The surface that the binder covers on its target, the macrophage infectivity potentiator-related protein from Pseudomonadota, is built mostly from helices. It is greasy along its middle and more polar toward one side, where acidic and amide side chains stand beside small ones. The binder is a 72-residue minibinder: a short loop leads into two helices, and all three parts touch the target. No laboratory measurement lies behind this account; the structures are computed, and each effect is called from how a structure prediction model rates the interface.

Target sequence: MRCSIKAASAPNSLEAINLSVSEATGCDYCLAAHTLMAKKAGFSSEQIHALRRGEYAEEMQLDALVKFAQTLVTTTGTLPEADVAALRNAGFSDQQVIEIISAISAILFTNMVNRVNDTVVDFPKAD

Starting binder sequence: QFFLMPEDELSELLEKPAGLFREFEEEVAKILDEFRGDSSPEAKREMQRKINAARLVYMAKVERTSEEFENR

Backbone model:
Amino acid sequence: MRCSIKAASAPNSLEAINLSVSEATGCDYCLAAHTLMAKKAGFSSEQIHALRRGEYAEEMQLDALVKFAQTLVTTTGTLPEADVAALRNAGFSDQQVIEIISAISAILFTNMVNRVNDTVVDFPKAD
Amino acid sequence: QFFLMPEDELSELLEKPAGLFREFEEEVAKILDEFRGDSSPEAKREMQRKINAARLVYMAKVERTSEEFENR
């Protein structure tokens, strides 16, 4: 009997979080790099632009993920209950929410490191 | 209020990822030190590749910790 949690760490879920947080923090180097990685993960250019806007209407789990990620990193205080409830409604468990927060923290850390250390973009710029 | 699991289970679930994040921070510090003094475009691309890889290793470990917790 196994209750394994894998959706929040799936490659396309991680890149969705990476794109949406990198857009919110304004890390141009991160956006350029993660646009390339998202294309390799199978996202179209239109899908990437939606993720960067904090939207993904075509799929409930990714939509909830990117909305949660952008709200968490751009606002202060307690999150609106509707935003948090959207994660549970999309089927994420407590463990998966912790994984989501971990992923957000990790990309935010690298966004800040890149913003401090050097921001010269050597990849094709994100559109 | 959002998390439904008991507080002691939640505390246990959070303990391992905090240590894993510290390992990730240490790996990034080593990578930054490796490329100190080399501002060439090639070095910056390789440094970023290594940082991205370290982040993926961190997330893989976090996922394994969640699976082990679920299977206990």

In the starting model, the binder's loop residues Phe2 and Phe3 lie against target residues Val84, Arg88, Asp94, Val97 and Ile98. Phe21, Phe24 and Val28 on the binder's first helix cover the target's Phe109, with Ala106 beside it. The second helix runs past target residues Ser102 and Ala103 to the polar patch around Ser9, Gln95 and Glu99. Each candidate below is compared with the current lead, the best design so far.

Glutamate 63 to histidine

The first candidate carries one swap on the second helix, glutamate 63 to histidine. The glutamate hydrogen-bonds to the target's Ser9 and rests against it. The consequence of the swap for complex formation with the target is a predicted gain, and the candidate becomes the current lead. His63 stays against Ser9 and now hydrogen-bonds to the target's Glu99. A likely reason is charge: histidine is a better neighbor for an acidic residue than another acid is.

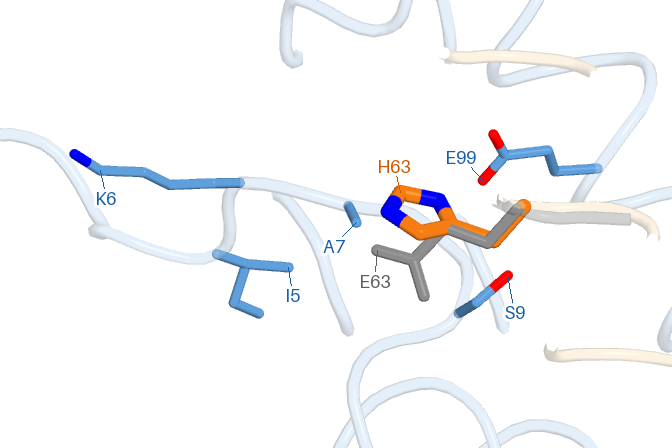
Glutamate 63 to histidine, with target residues Ser9 and Glu99 among those drawn; the old side chain is gray, the new one orange and the target blue. Dashes in these pictures mark polar contacts in a single prediction; a bond that most other predictions lack is treated as absent in the text.

Phenylalanine 2 to histidine, with leucine 4 to asparagine

Two loop swaps come together here: phenylalanine 2 to histidine and leucine 4 to asparagine. Phe2 packs against the target's Val84, Arg88 and Val97, while its backbone hydrogen-bonds to Arg88. Leu4 contributes a backbone hydrogen bond to Asp94. The predicted outcome is a loss of affinity, so the current lead stays. Both backbone bonds survive, but His2 now touches Glu81 and Val84, and gives up Arg88 and Val97. A more polar ring probably suits the valines less well, though the pair cannot be separated.

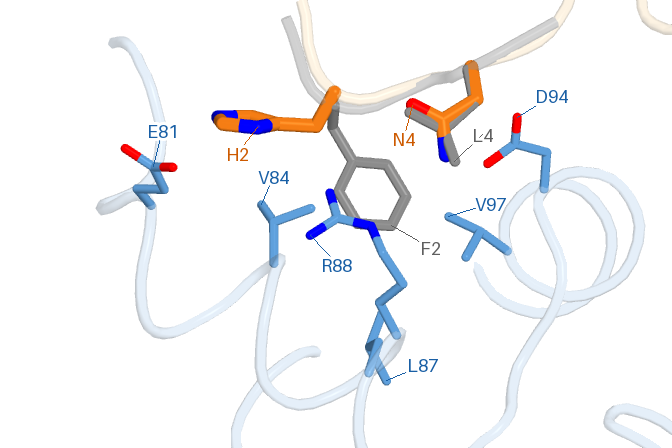
Phenylalanine 2 to histidine and leucine 4 to asparagine, near target residues Val84, Arg88, Asp94 and Val97.

Serine 66 to threonine

The swap is serine 66 to threonine, on the second helix. The serine hydrogen-bonds to the target's Glu99 and packs against it. What the swap does, basically, is leave predicted binding about as it was, and the current lead is kept. Thr66 holds the bond to Glu99 and adds contact with Gln95, while the binder's His63 also settles against Glu99. Why these additions bring no advantage is not evident from the contacts.

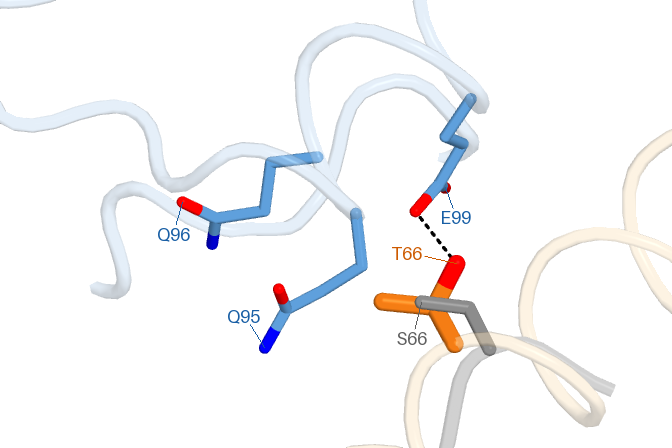
Serine 66 to threonine, beside target residues Gln95, Gln96 and Glu99.

Leucine 13 to arginine

This candidate swaps leucine 13 to arginine on the first helix. The leucine lies against the target's Gln95 and Ile98. Within the binder, the change is predicted to increase affinity for the target, and the candidate becomes the current lead. Arg13 hydrogen-bonds to Gln95. Elsewhere on the binder, Ser66 gains a bond and packing to the same glutamine, and Leu10 packs against Ile98. The inference is that a long polar side chain can satisfy an amide that leucine can only cover.

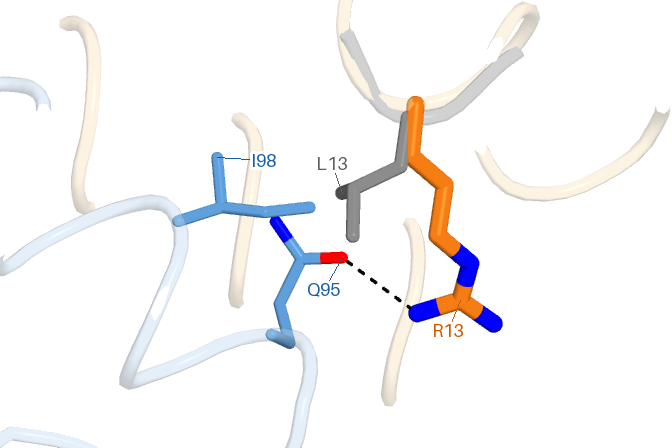
Leucine 13 to arginine, facing target residues Gln95 and Ile98.

Lysine 44 to proline, with asparagine 52 to glutamine

Two second-helix swaps arrive together: lysine 44 to proline and asparagine 52 to glutamine. Lys44 has only marginal contact with the target's Asp118 and Asp122, and Asn52 packs against Met37. The expected effect on affinity is detrimental, and the current lead stands. Gln52 still covers Met37, Pro44 sits loosely near Tyr29 and Asp122, and the distant Phe2 loses Arg88. Proline fits poorly within a helix, which may explain the result, but the effects of the two swaps are not isolated.

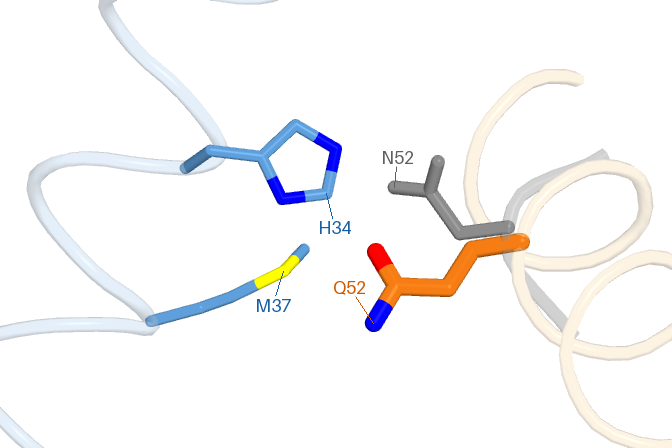
Asparagine 52 to glutamine, near target residues His34 and Met37.

Phenylalanine 3 to tryptophan, with proline 17 to aspartate

The swaps are phenylalanine 3 to tryptophan in the loop and proline 17 to aspartate on the first helix. Phe3 packs against the target's Asp94, Val97 and Ile98; Pro17 only grazes Ser102. Carrying both, the complex with the target is predicted to be more stable than the current lead, whose place it takes. Trp3 keeps all three neighbors, and Asp17 hydrogen-bonds to Ser102. The binder's Glu9 also gains a bond to Gln95, and Arg13 now packs on Ile98, though Phe21 gives up Ala106. A larger aromatic surface and a new polar partner are both plausible causes, and neither can claim the gain alone.

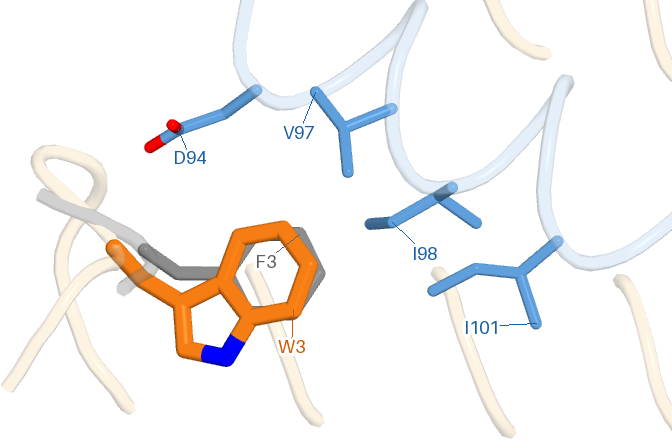
Phenylalanine 3 to tryptophan, against target residues Asp94, Val97, Ile98 and Ile101.

Arginine 13 to leucine

This swap, arginine 13 to leucine, restores the starting residue in the newer background. The arginine hydrogen-bonds to the target's Gln95 and packs on Ile98. For complex formation, the predicted consequence is almost no difference, and the current lead remains. Leu13 packs against both target residues, while the binder's Glu9 and Asp17 lose their hydrogen bonds to Gln95 and Ser102. The contacts alone do not explain why these losses cost so little; the arginine's earlier benefit seems to depend on its surroundings.

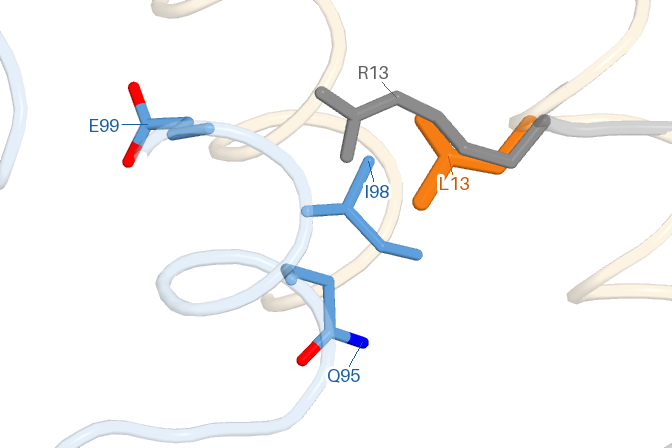
Arginine 13 to leucine in the newer background, with target residues Gln95, Ile98 and Glu99.

Arginine 13 to leucine, with valine 62 to threonine

Here arginine 13 to leucine is joined by valine 62 to threonine. Arg13 has the contacts just described, and Val62, on the second helix, packs against the target's Glu99 and Ser102. The predicted outcome is a loss of affinity, and the current lead is unchanged. Leu13 covers Gln95 and Ile98, but Thr62 keeps only Glu99. The binder's Tyr58 gains a hydrogen bond to Ser102, while Glu9 and Phe69 lose contact with Gln95. As leucine 13 alone made little difference, suspicion falls on threonine 62, without proof from this pair.

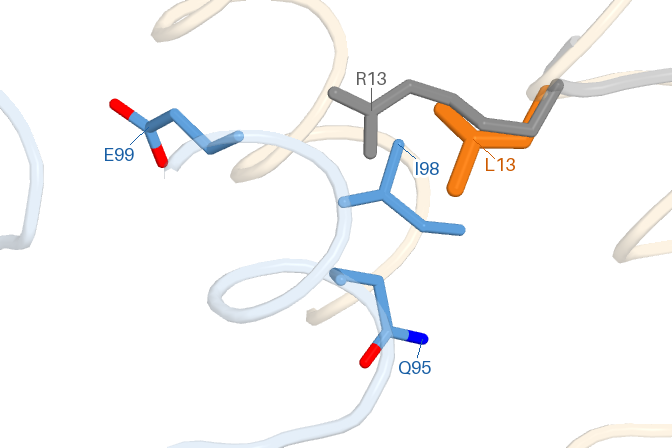
Arginine 13 to leucine as carried alongside the valine 62 swap, near target residues Gln95, Ile98 and Glu99.

Valine 62 to threonine

Now valine 62 to threonine stands alone. The valine packs against the target's Glu99 and Ser102. What the swap does, basically, is reduce predicted binding, and the current lead holds. Thr62 keeps Glu99 but loses Ser102, even as Tyr58 gains a bond to that serine and Phe21 regains Ala106. Valine and threonine are close in size, so the likely cost lies in putting a polar group where a greasy one sat.

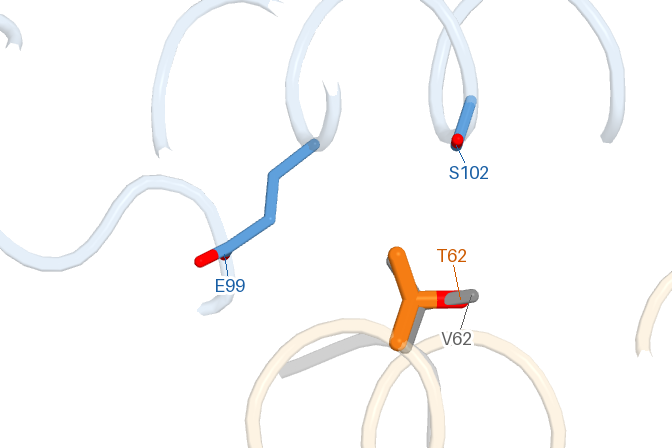
Valine 62 to threonine, beside target residues Glu99 and Ser102.

Glutamate 9 to aspartate, with methionine 59 to lysine

The swaps are glutamate 9 to aspartate on the first helix and methionine 59 to lysine on the second. Glu9 hydrogen-bonds to the target's Gln95; Met59 packs against Leu14, Ser102 and Ala103. Within the binder, this pair is predicted to decrease affinity for the target by a large margin, and the current lead stays. Asp9 has no lasting contact, and Lys59 keeps Leu14 and Ala103 but not Ser102. A charged lysine against apolar neighbors is a probable cost, though the shorter acid may share the blame.

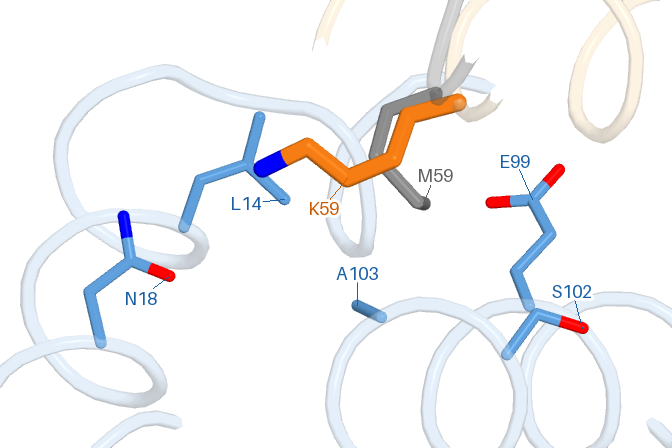
Methionine 59 to lysine, near target residues Leu14, Ser102 and Ala103.

Tyrosine 58 to phenylalanine, with serine 66 to threonine

Two second-helix swaps are combined: tyrosine 58 to phenylalanine and serine 66 to threonine. Tyr58 packs against the target's Ser102 and Ala106. Ser66 hydrogen-bonds to Glu99 and to the backbone of Gln95. The expected effect on affinity is beneficial, and this candidate becomes the current lead. Phe58 keeps both neighbors; Thr66 keeps Glu99 and trades its bond to Gln95 for packing on Gln95 and Gln96. Shedding a hydroxyl that had no hydrogen bond to the target may help at position 58, but the pair leaves the credit undivided.

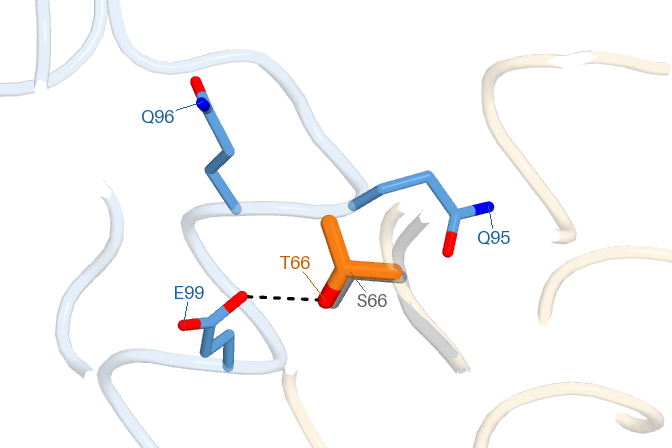
Serine 66 to threonine as carried alongside the tyrosine 58 swap, with target residues Gln95, Gln96 and Glu99.

Glutamate 25 to glutamine

The swap is glutamate 25 to glutamine on the first helix, where the glutamate packs against the target's Phe109. Carrying it, the complex with the target is predicted to be about as stable as the current lead, which is retained. Gln25 packs on the same phenylalanine. The two side chains are nearly equal in size, so the negative charge itself probably matters little here.

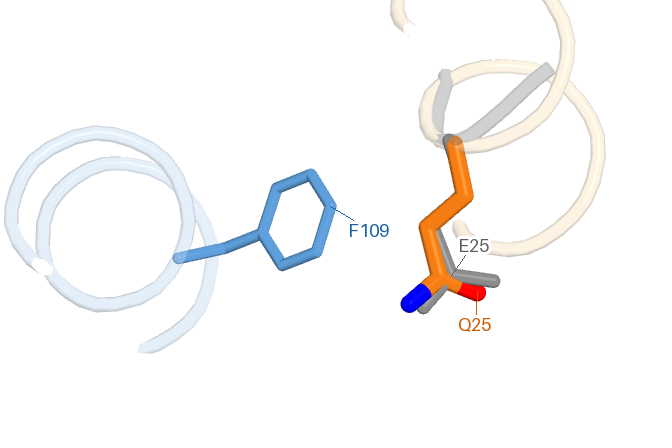
Glutamate 25 to glutamine, against target residue Phe109.

Arginine 13 to alanine

Position 13 changes again, arginine 13 to alanine. The arginine now hydrogen-bonds to both the side chain and the backbone of the target's Gln95, and packs on Ile98. The predicted consequence for complex formation is a large loss, and the current lead remains. Ala13 only brushes Ile98, and the binder's Glu9 loses its bond to Gln95. Size is the likely reason: alanine is too short to replace the cover that either arginine or leucine provides.

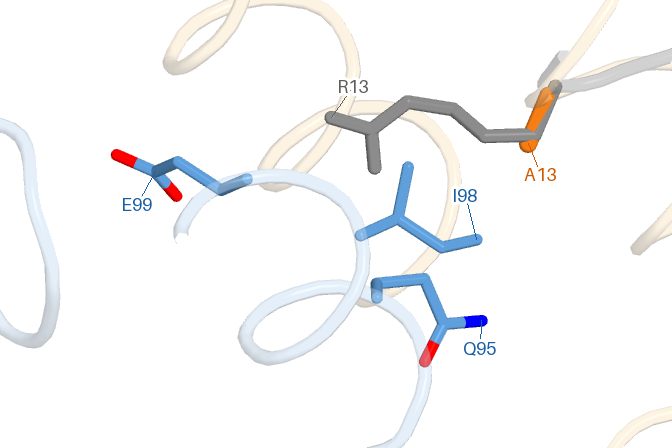
Arginine 13 to alanine, facing target residues Gln95, Ile98 and Glu99.

Valine 62 to aspartate

This candidate swaps valine 62 to aspartate, again replacing a side chain that packs against the target's Glu99 and Ser102. The predicted outcome is a loss of affinity, so the current lead is kept. Asp62 brings a second negative charge close to Glu99, and Thr66 loses Gln96. Repulsion between like charges probably adds to the cost of losing a greasy side chain.

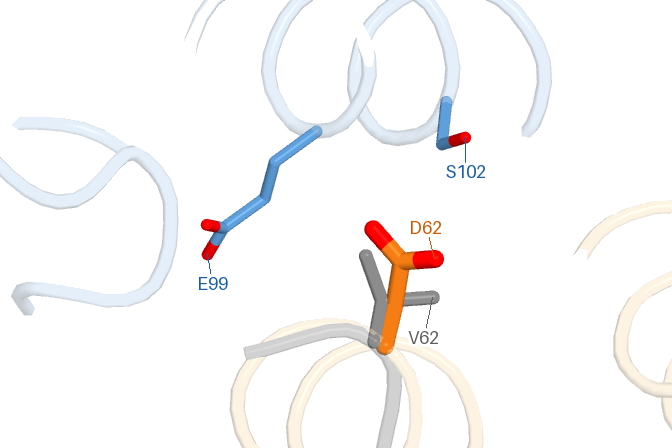
Valine 62 to aspartate, beside target residues Glu99 and Ser102.

Glutamate 9 to tyrosine, with methionine 59 to phenylalanine

The swaps are glutamate 9 to tyrosine and methionine 59 to phenylalanine. Glu9 hydrogen-bonds to the target's Gln95, and Met59 packs against Ser9, Leu14 and Ala103. What the pair does, basically, is sharply reduce predicted binding, and the current lead stands. Tyr9 finds no lasting contact. Phe59 gains Ala106 but loses Ser9, while Leu10 loses Ile98 and His63 loses Ala7. The bulk of the new rings may disturb the fit, but the contacts do not show which swap matters more.

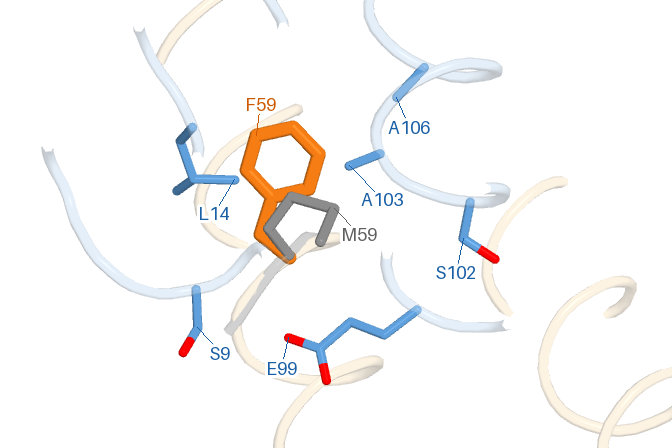
Methionine 59 to phenylalanine, with target residues Ser9, Leu14, Ala103 and Ala106.

Lysine 44 to arginine, with glutamate 70 to lysine

Two second-helix swaps come together, lysine 44 to arginine and glutamate 70 to lysine. Lys44 packs against the target's Tyr29; Glu70 hydrogen-bonds to Ser93 and packs on Gln95. Within the binder, the pair is predicted to decrease affinity for the target, and the current lead is unchanged. Arg44 moves to Val120, and Lys70 keeps Gln95 but loses the bond to Ser93. That lost bond is one plausible cause, though the swaps remain unseparated.

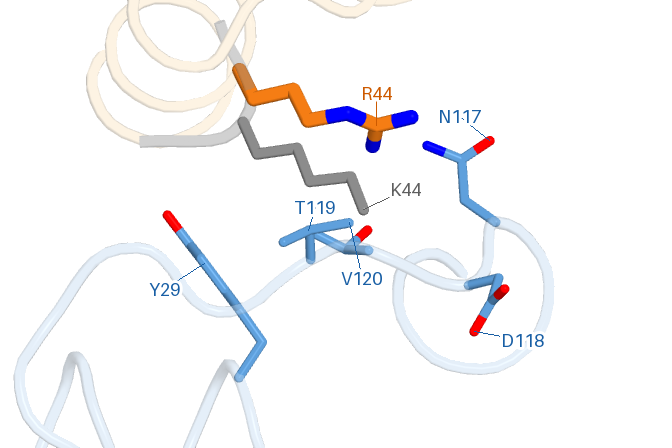
Lysine 44 to arginine, near target residues Tyr29, Asp118 and Val120.

The best design overall

The overall best is the candidate that brought in phenylalanine 58 and threonine 66. It also carries tryptophan 3, arginine 13, aspartate 17 and histidine 63, and its predicted binding is far stronger than that of the starting design.

Final binder sequence: QFWLMPEDELSERLEKDAGLFREFEEEVAKILDEFRGDSSPEAKREMQRKINAARLVFMAKVHRTTEEFENR

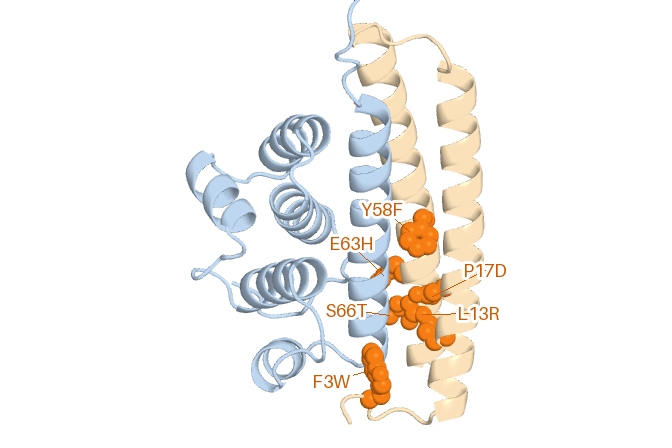
The whole final complex, with the target in pale blue, the binder in pale orange and the side chains that differ from the start as orange spheres.

What this target wants from a binder

The predictions favor a greasy, well-filled center with polar groups placed at its edge. In the loop, aromatic residues at positions 2 and 3 cover the target's Val97 and its neighbors; histidine at 2 and tryptophan at 3 were each tried only with a partner, so their separate effects stay uncertain. Phe21, Phe24 and Val28 hold the target's Phe109 and were never varied.

Position 13 needs reach. Arginine, which can bond to the target's Gln95, and leucine, which can pack on it, both serve, with the preference depending on background; alanine is best avoided. Position 62 wants a greasy side chain such as valine, since both threonine and aspartate are predicted to weaken binding. Position 63 favors histidine over glutamate beside the target's Glu99, and added negative charge near that residue is a risk.

Other lessons are softer. Methionine looks well suited to position 59, where lysine and phenylalanine each appeared in a much weaker pair, but position 9 changed both times. Phenylalanine at 58 and threonine at 66 work well together, although threonine alone made little difference earlier. Keeping Lys44 and Glu70 is the cautious choice, and position 25 tolerates either glutamate or glutamine.